User: What is the target?

Expert: It is a non-specific serine/threonine protein kinase from flowering plants (Mesangiospermae), possibly just one domain of it. The binder is a nanobody.

User: Here are the starting sequences.

Target: MCENIAAYLYVSLLHPFQIGNAAYHNDNLYEELKRSIPQLANLLLSAEEDKTKANAAGALSNLIRNSNKLCEDIVSKGALQALLKLVADCSAVALNPTRKDAINESPLKIALFSLAKMSSHQPCRQFIRSSELFPVIGRLRQSPESTIANYASLIINKVSEA

Nanobody: DVQLVESGGGLVQAGGSLRVSCAASGRTYSIHAMGWFRQAPGKEREFVAAINFLDDGTYYADSVKGRFTISRDSAKNTVYLQMNSLKPEDTAVYYCAAEDLGSFIPSYSAEDYDYWGQGTQVTVSS

The two are predicted to dock like this:
């Protein structure tokens, strides 16, 4: 049983919506989904492929959508810090269009999307606002890529309200 | 705040093709995905296809996979659904929908979509 759930969660990294729905409908999966949070954080920091990082950020955003229980775990298990680090690491390229190769910006966009969703929850807002990496989000409002600039502004607005 | 306007519906013979489009206007800056649902008479509204604006990922219901193609024009905030090899069971009102800060993979559930168009009729005759 645990082995089947772990295999499902691993395969579902490409389909994070299914993970979030499982948590919403089944309290027994809460403990399994909690175990996925450190793995997702590690993929954000260490994966070689941008698609894997993007999928990990998307999976985290879906866990928030379907279970308020997981918000505190996303903070305490280091996933929120990993998202902020990913944003900071990507920001130098995103803010320098003359040095920008044909680089996939999906990891940055999806990380900002995830942070914008997490900014709806007080523990996440407090963590983001107090992070030493928070000023990077302020600078990303100047991005020539409108999706990046818009989500950066949205995060700033959400965390400023309390 | 967000308005969705569908166009391109009509009558087509079985085996034929049709393209519908949906233009989004208004406060669209946090829309991350758009998609299509359809509703045949006497049936529930069902998911057809969606596109994720963050990575251009596309998603299809099994009943249309291989026949329908969703695409977007990011400059125009417009999404297209190219429908090929149409069957009479594809007859429905096709609704455009948009998801604001929803799941990363667009939802297959209509209740998760924040904005809806008024629908465009697609009729496939035998």
């Amino acid at each position: 049983m645990c082995e089947n759930i772990a295999a499902y969660l691993y395969v579902s990294l490409l389909h994070p919506f299914q993970i979030g729905n499982a948590a919403y409908h089944n309290d027994n999966l809460y403990e399994e989904l909690k175990r996925s949070i450190p793995q997702l954080a590690n993929l954000l920091l260490s994966a070689e492929e941008d698609k894997t990082k993007a999928n990990a950020a998307g999976a985290l955003s879906n866990l928030i959508r379907n279970s308020n229980k997981l918000c505190e775990d996303i903070v305490s298990k280091g996933a929120l810090q990993a998202l902020l680090k990913l944003v900071a690491d990507c920001s130098a390229v995103a803010l320098n269009p003359t040095r920008k190769d044909a680089i996939n910006e999906s990891p940055l966009k999806i990380a900002l999307f995830s942070l914008a969703k997490m900014s709806s929850h007080q523990p996440c807002r407090q963590f983001i606002r107090s992070s030493e990496l928070f000023p990077v989000i302020g600078r990303l409002r100047q991005s020539p890529e409108s999706t990046i600039a818009n989500y950066a502004s949205l995060i700033i607005n959400k965390v400023s309200e309390a | 705040d967000v308005q969705l306007v569908e166009s391109g519906g009509g009558l087509v013979q079985a085996g034929g093709s049709l393209r519908v489009s949906c233009a989004a206007s208004g406060r669209t800056y946090s829309i991350h995905a758009m998609g299509w649902f359809r509703q045949a008479p006497g049936k529930e509204r069902e998911f057809v296809a969606a596109i994720n604006f963050l990575d251009d990922g596309t998603y299809y219901a099994d009943s249309v996979k291989g026949r329908f193609t969703i695409s977007r024009d990011s400059a125009k905030n417009t999404v297209y659904l190219q429908m090929n090899s149409l069957k009479p069971e594809d007859t429905a009102v096709y609704y455009c929908a948009a998801e604001d800060l929803g799941s990363f993979i667009p939802s297959y559930s209509a209740e998760d979509y924040d904005y809806w168009g008024q629908g465009t009729q697609v009729t496939v005759s035998s």

Where is the site?

Expert: It lies on target helices and includes hydrophobic F17, I110, F113, Y151 and L154, alongside polar N62, R65 and K117. Numbering is sequential along each chain, not an antibody scheme. Every structure and effect here comes from modelling the interface, not from measurement.

User: The first trial is L101I. The binder's L101, in CDR3, rests against target F113, K117 and L154. True or false: the change weakens predicted binding.

Expert: True, it becomes weaker, and the model cannot place the binder reliably. Isoleucine is equally greasy but branches nearer the backbone, so shape probably matters here.

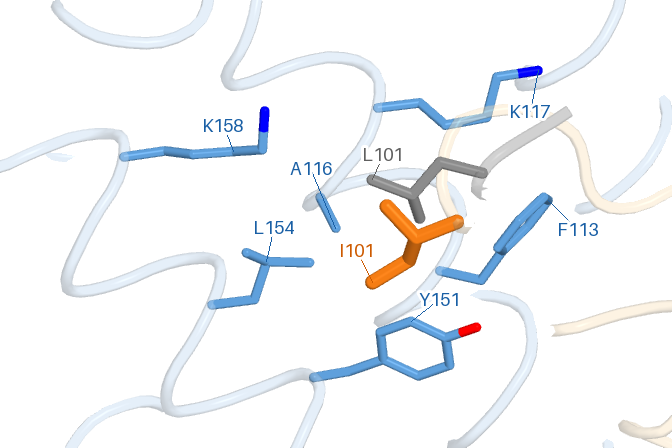
L101I laid onto the earlier pose near F113, K117 and L154, with the old side chain gray, the new one orange and target residues blue. These views use one predicted model apiece and draw its polar contacts as dashes; the text counts only contacts that most of the models share.

User: The binder's H32, in CDR1, leans on target F113. Does H32I make the binder stickier in the prediction?

Expert: No, less sticky, with no dependable pose. Histidine's polar character may matter even beside an aromatic ring.

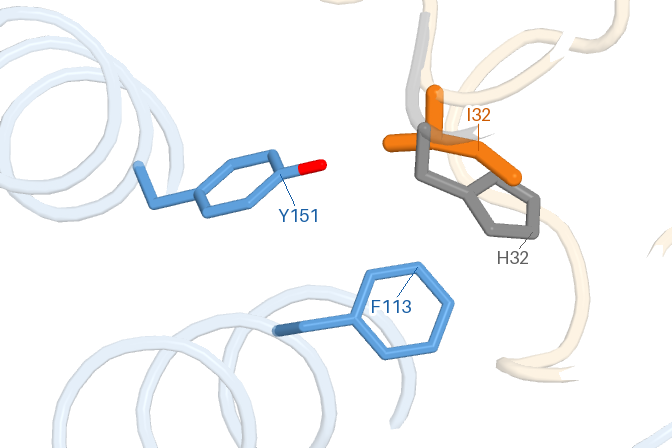
H32I beside target F113 and Y151.

User: Back to the binder's L101, against target F113, K117 and L154. Good or bad for predicted binding: L101A?

Expert: Very bad. The placement is uncertain, but a lone methyl group probably cannot fill the space leucine occupies.

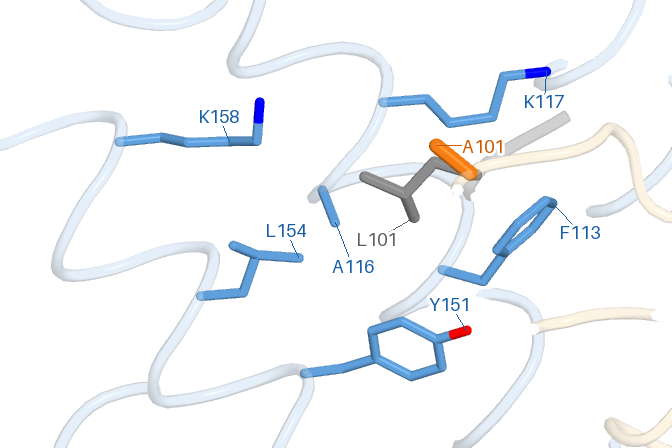
L101A laid onto the earlier pose near target F113, K117 and L154.

User: Does H32F, replacing the histidine on target F113, disrupt the modelled association?

Expert: Yes, severely, and no reliable pose emerges. Ring stacking might look attractive, but like isoleucine, phenylalanine removes the polar atoms, and it adds bulk too.

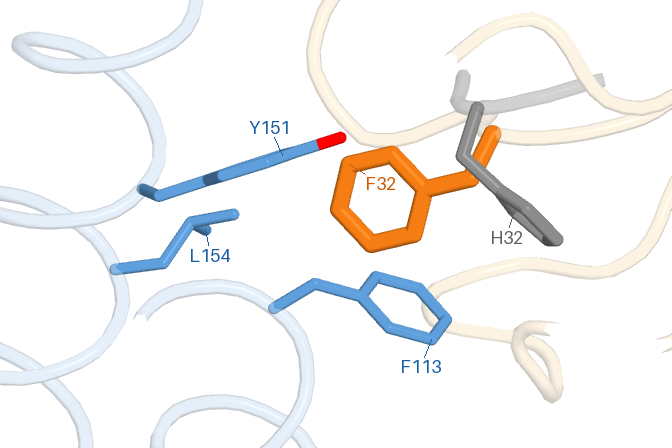
H32F with target F113, Y151 and L154.

User: The binder's S30, in CDR1, only grazes target Y151 and L154. True or false: S30D weakens predicted binding.

Expert: True, it becomes much weaker. The model settles on no clear arrangement. A charge may be costly beside these largely hydrophobic residues, where it could lose contact with water.

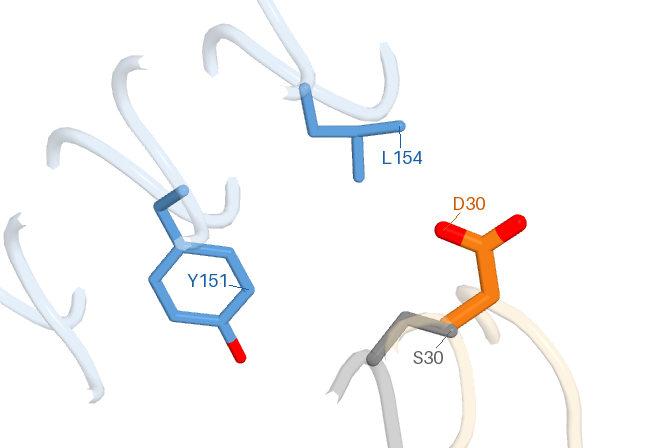
S30D near target Y151 and L154.

User: The binder's G102, in CDR3, makes a backbone hydrogen bond to target K117. Is G102L predicted to be stickier?

Expert: No, far less sticky, and its pose is unresolved. Glycine allows tight approaches and unusual backbone angles, either of which leucine could prevent.

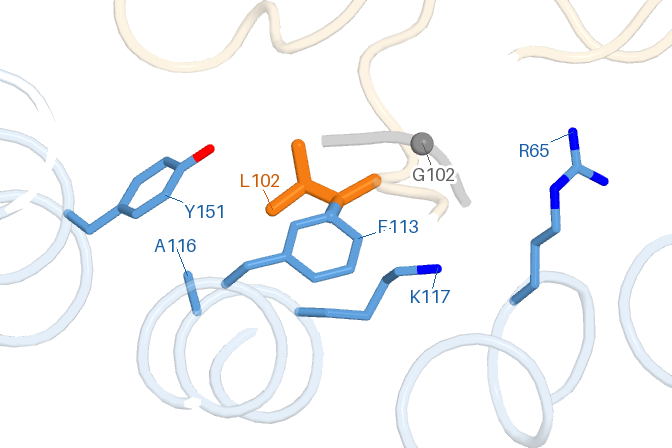
G102L among target R65, F113 and K117.

User: Next door, the binder's S103 brushes target F17, N62, R65, F113 and K117. Good or bad for predicted binding: S103L?

Expert: Good, so S103L replaces the starting design as the running best. The leucine lies against target N21 and Y24, probably covering surface that serine is too short to reach.

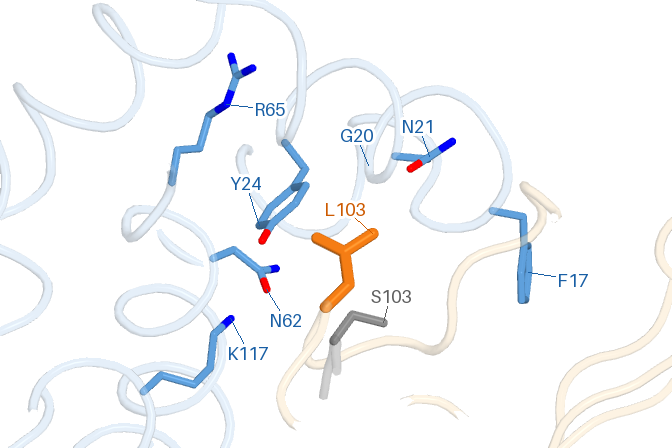
S103L with target F17, N21, Y24, N62 and R65.

User: In the running best, the binder's S30 has a backbone hydrogen bond to target Y151. Does S30K disrupt the predicted association?

Expert: Yes, strongly, leaving no trustworthy pose. Both charge signs now fare poorly, which suggests that this spot prefers something small and neutral.

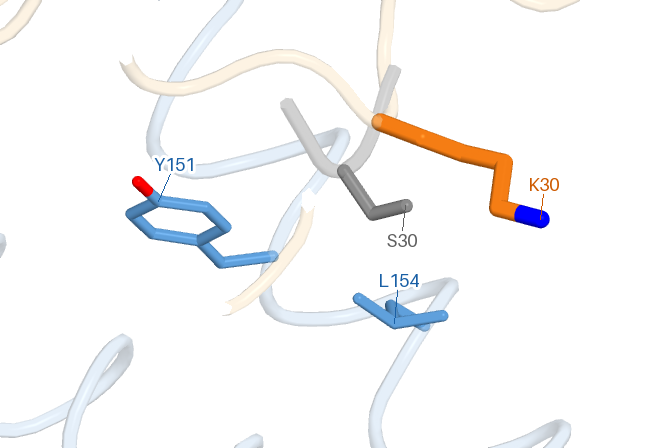
S30K near target Y151 and L154.

User: The binder's L101 now contacts target Y151 as well as F113, K117 and L154. True or false: L101P weakens predicted binding.

Expert: True, by a wide margin. The binder's position is unclear, but proline lacks leucine's reach and restricts the backbone, possibly distorting the loop.

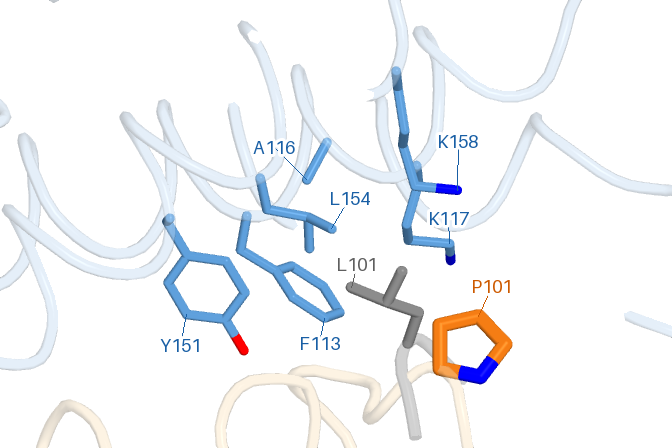
L101P laid onto the earlier pose near target F113, K117, Y151 and L154.

User: H32I returns, now alongside S103L, with the histidine still on target F113. Does the model find it stickier than the running best?

Expert: No, less sticky. This time there is a pose, though shifted, with isoleucine against target F113 and Y151. The binder's Y29 gains contact with target L154, and its E99 forms a salt bridge with target R65, but its S30 loses the hydrogen bond to Y151. The shift may cost more than the new contacts repay.

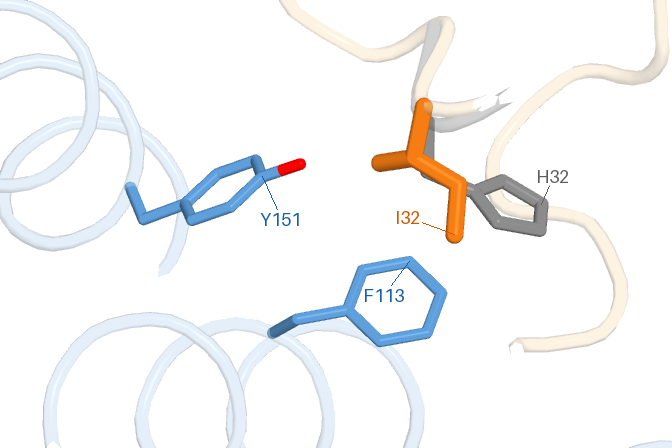
H32I with target F113 and Y151.

User: Good or bad for predicted binding: S30E, at the serine whose backbone bonds to target Y151?

Expert: Bad, and the model offers no firm placement. Glutamate fits the inference from aspartate and lysine that a larger, charged side chain is unwelcome here.

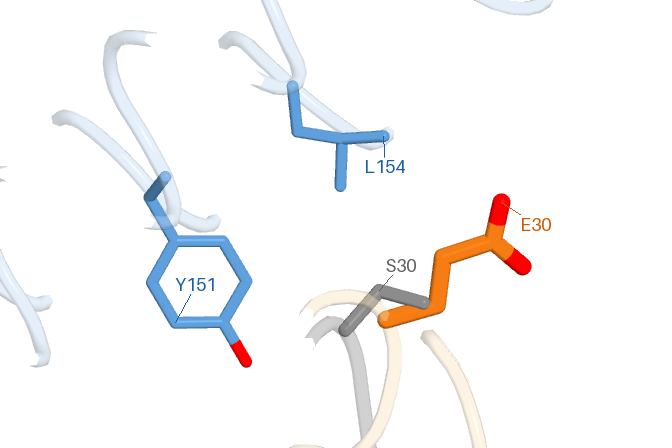
S30E near target Y151 and L154.

User: The binder's D55, in CDR2, lightly contacts target S106 and I110. Does D55E disrupt the modelled association?

Expert: Yes, greatly, with no convincing pose. The charge is the same, and those faint contacts do not explain the loss. Aspartate's shorter side chain might help shape the loop.

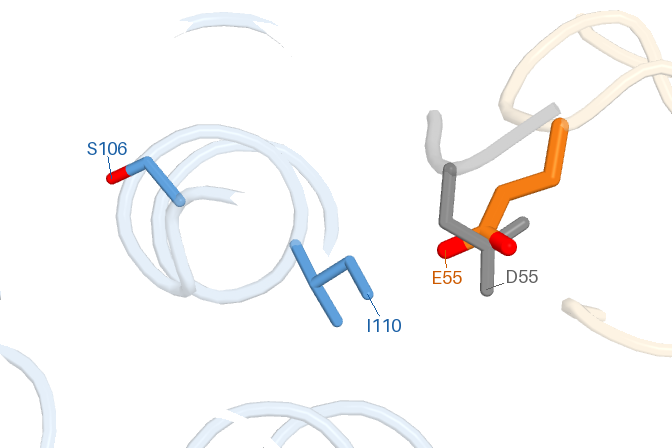
D55E near target S106 and I110.

User: True or false: L101F, replacing the leucine against target F113, K117, Y151 and L154, weakens predicted binding.

Expert: True, it becomes far weaker, and its placement is doubtful. Smaller, differently branched and larger replacements all lose ground, suggesting a close fit around leucine.

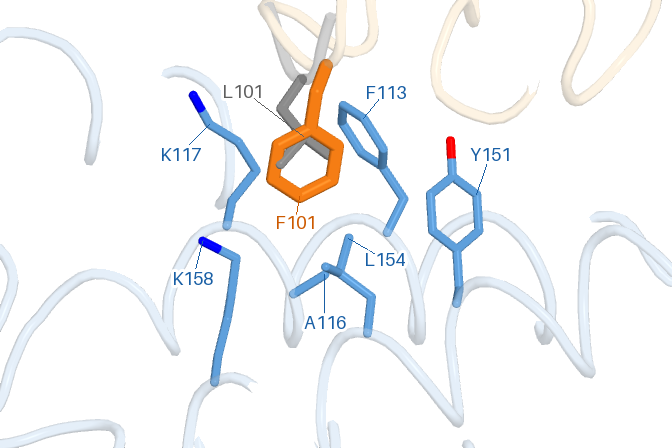
L101F among target F113, K117, Y151 and L154.

User: Does H32N, again at the histidine touching target F113, make the binder stickier in the prediction?

Expert: Yes, stickier, and it joins S103L in the running best. Asparagine keeps the F113 contact, while the binder's I105 loses one with target P16. The contacts do not explain the gain, but compared with isoleucine and phenylalanine, a compact polar group seems to suit this position.

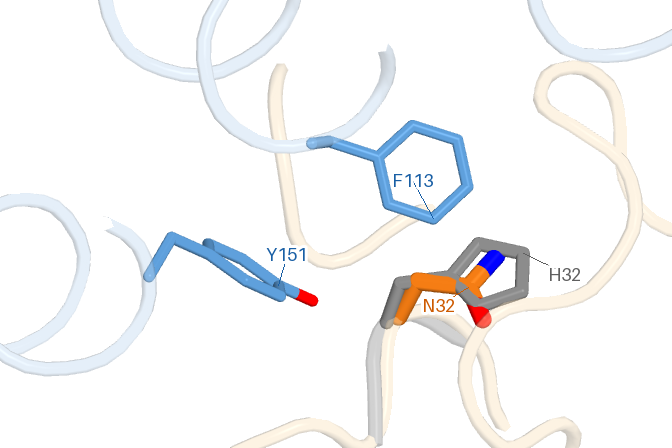
H32N beside target F113 and Y151.

User: The binder's I105, in CDR3, now just skims target N62. Good or bad for predicted binding: I105P?

Expert: Very good, and it is carried forward. Proline makes only glancing contact with target P16, so direct packing hardly accounts for the gain. Its ring may hold CDR3 in a shape that fits the site.

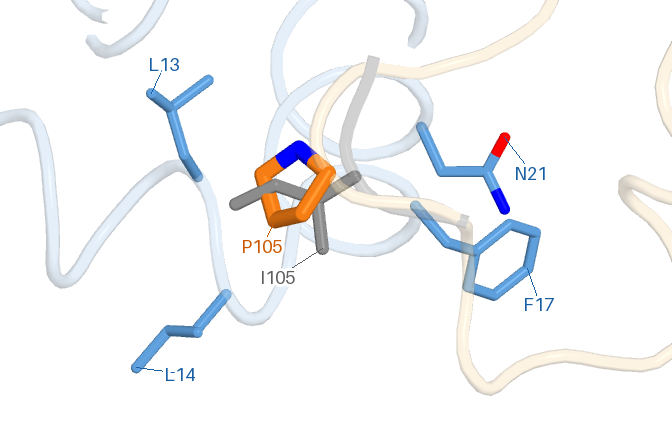
I105P with target L13, L14, F17 and N21.

User: Which design is best overall?

Expert: The one with H32N+S103L+I105P. Its predicted binding is far better than the starting design's, and its interface is modelled with confidence.

Final sequence: DVQLVESGGGLVQAGGSLRVSCAASGRTYSINAMGWFRQAPGKEREFVAAINFLDDGTYYADSVKGRFTISRDSAKNTVYLQMNSLKPEDTAVYYCAAEDLGLFPPSYSAEDYDYWGQGTQVTVSS

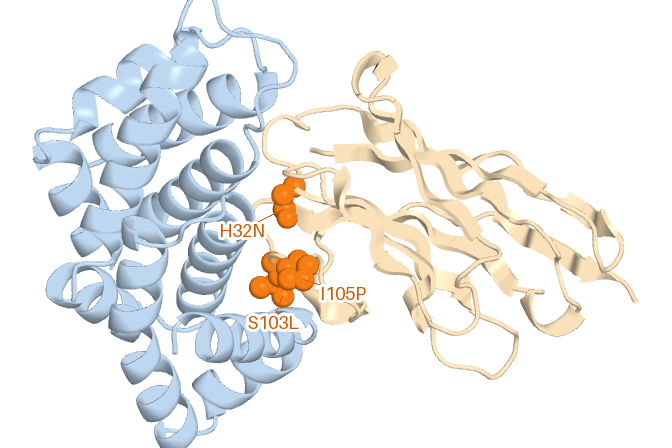
The whole final complex, with the target pale blue, the binder pale orange and the changed side chains as orange spheres.

User: What does this target want from a binder?

Expert: The predictions favor a hydrophobic core of contacts with polar anchors around it. The binder's L101 fits against target F113, K117, Y151 and L154, its L54 covers I110, F113 and Y151, and its F104 lies on G58 and I110. Backbone hydrogen bonds link binder S30 to target Y151, G102 to K117, and F104 to N62. The binder's D112 forms a salt bridge with target R65, and its Y29 rests on target N150. Positions 29, 54, 104 and 112 go unchanged, so their value is inferred from contacts alone.

Among the binder side chains tried, the predictions favor leucine at 101, small neutral serine at 30, compact polar asparagine at 32, glycine at 102, aspartate at 55 and proline at 105. They also favor leucine at 103, which in the final model has moved onto target P16, N62 and R65. They disfavor reshaping L101, charge at 30, hydrophobic replacements at 32, bulk at 102 and a longer acid at 55.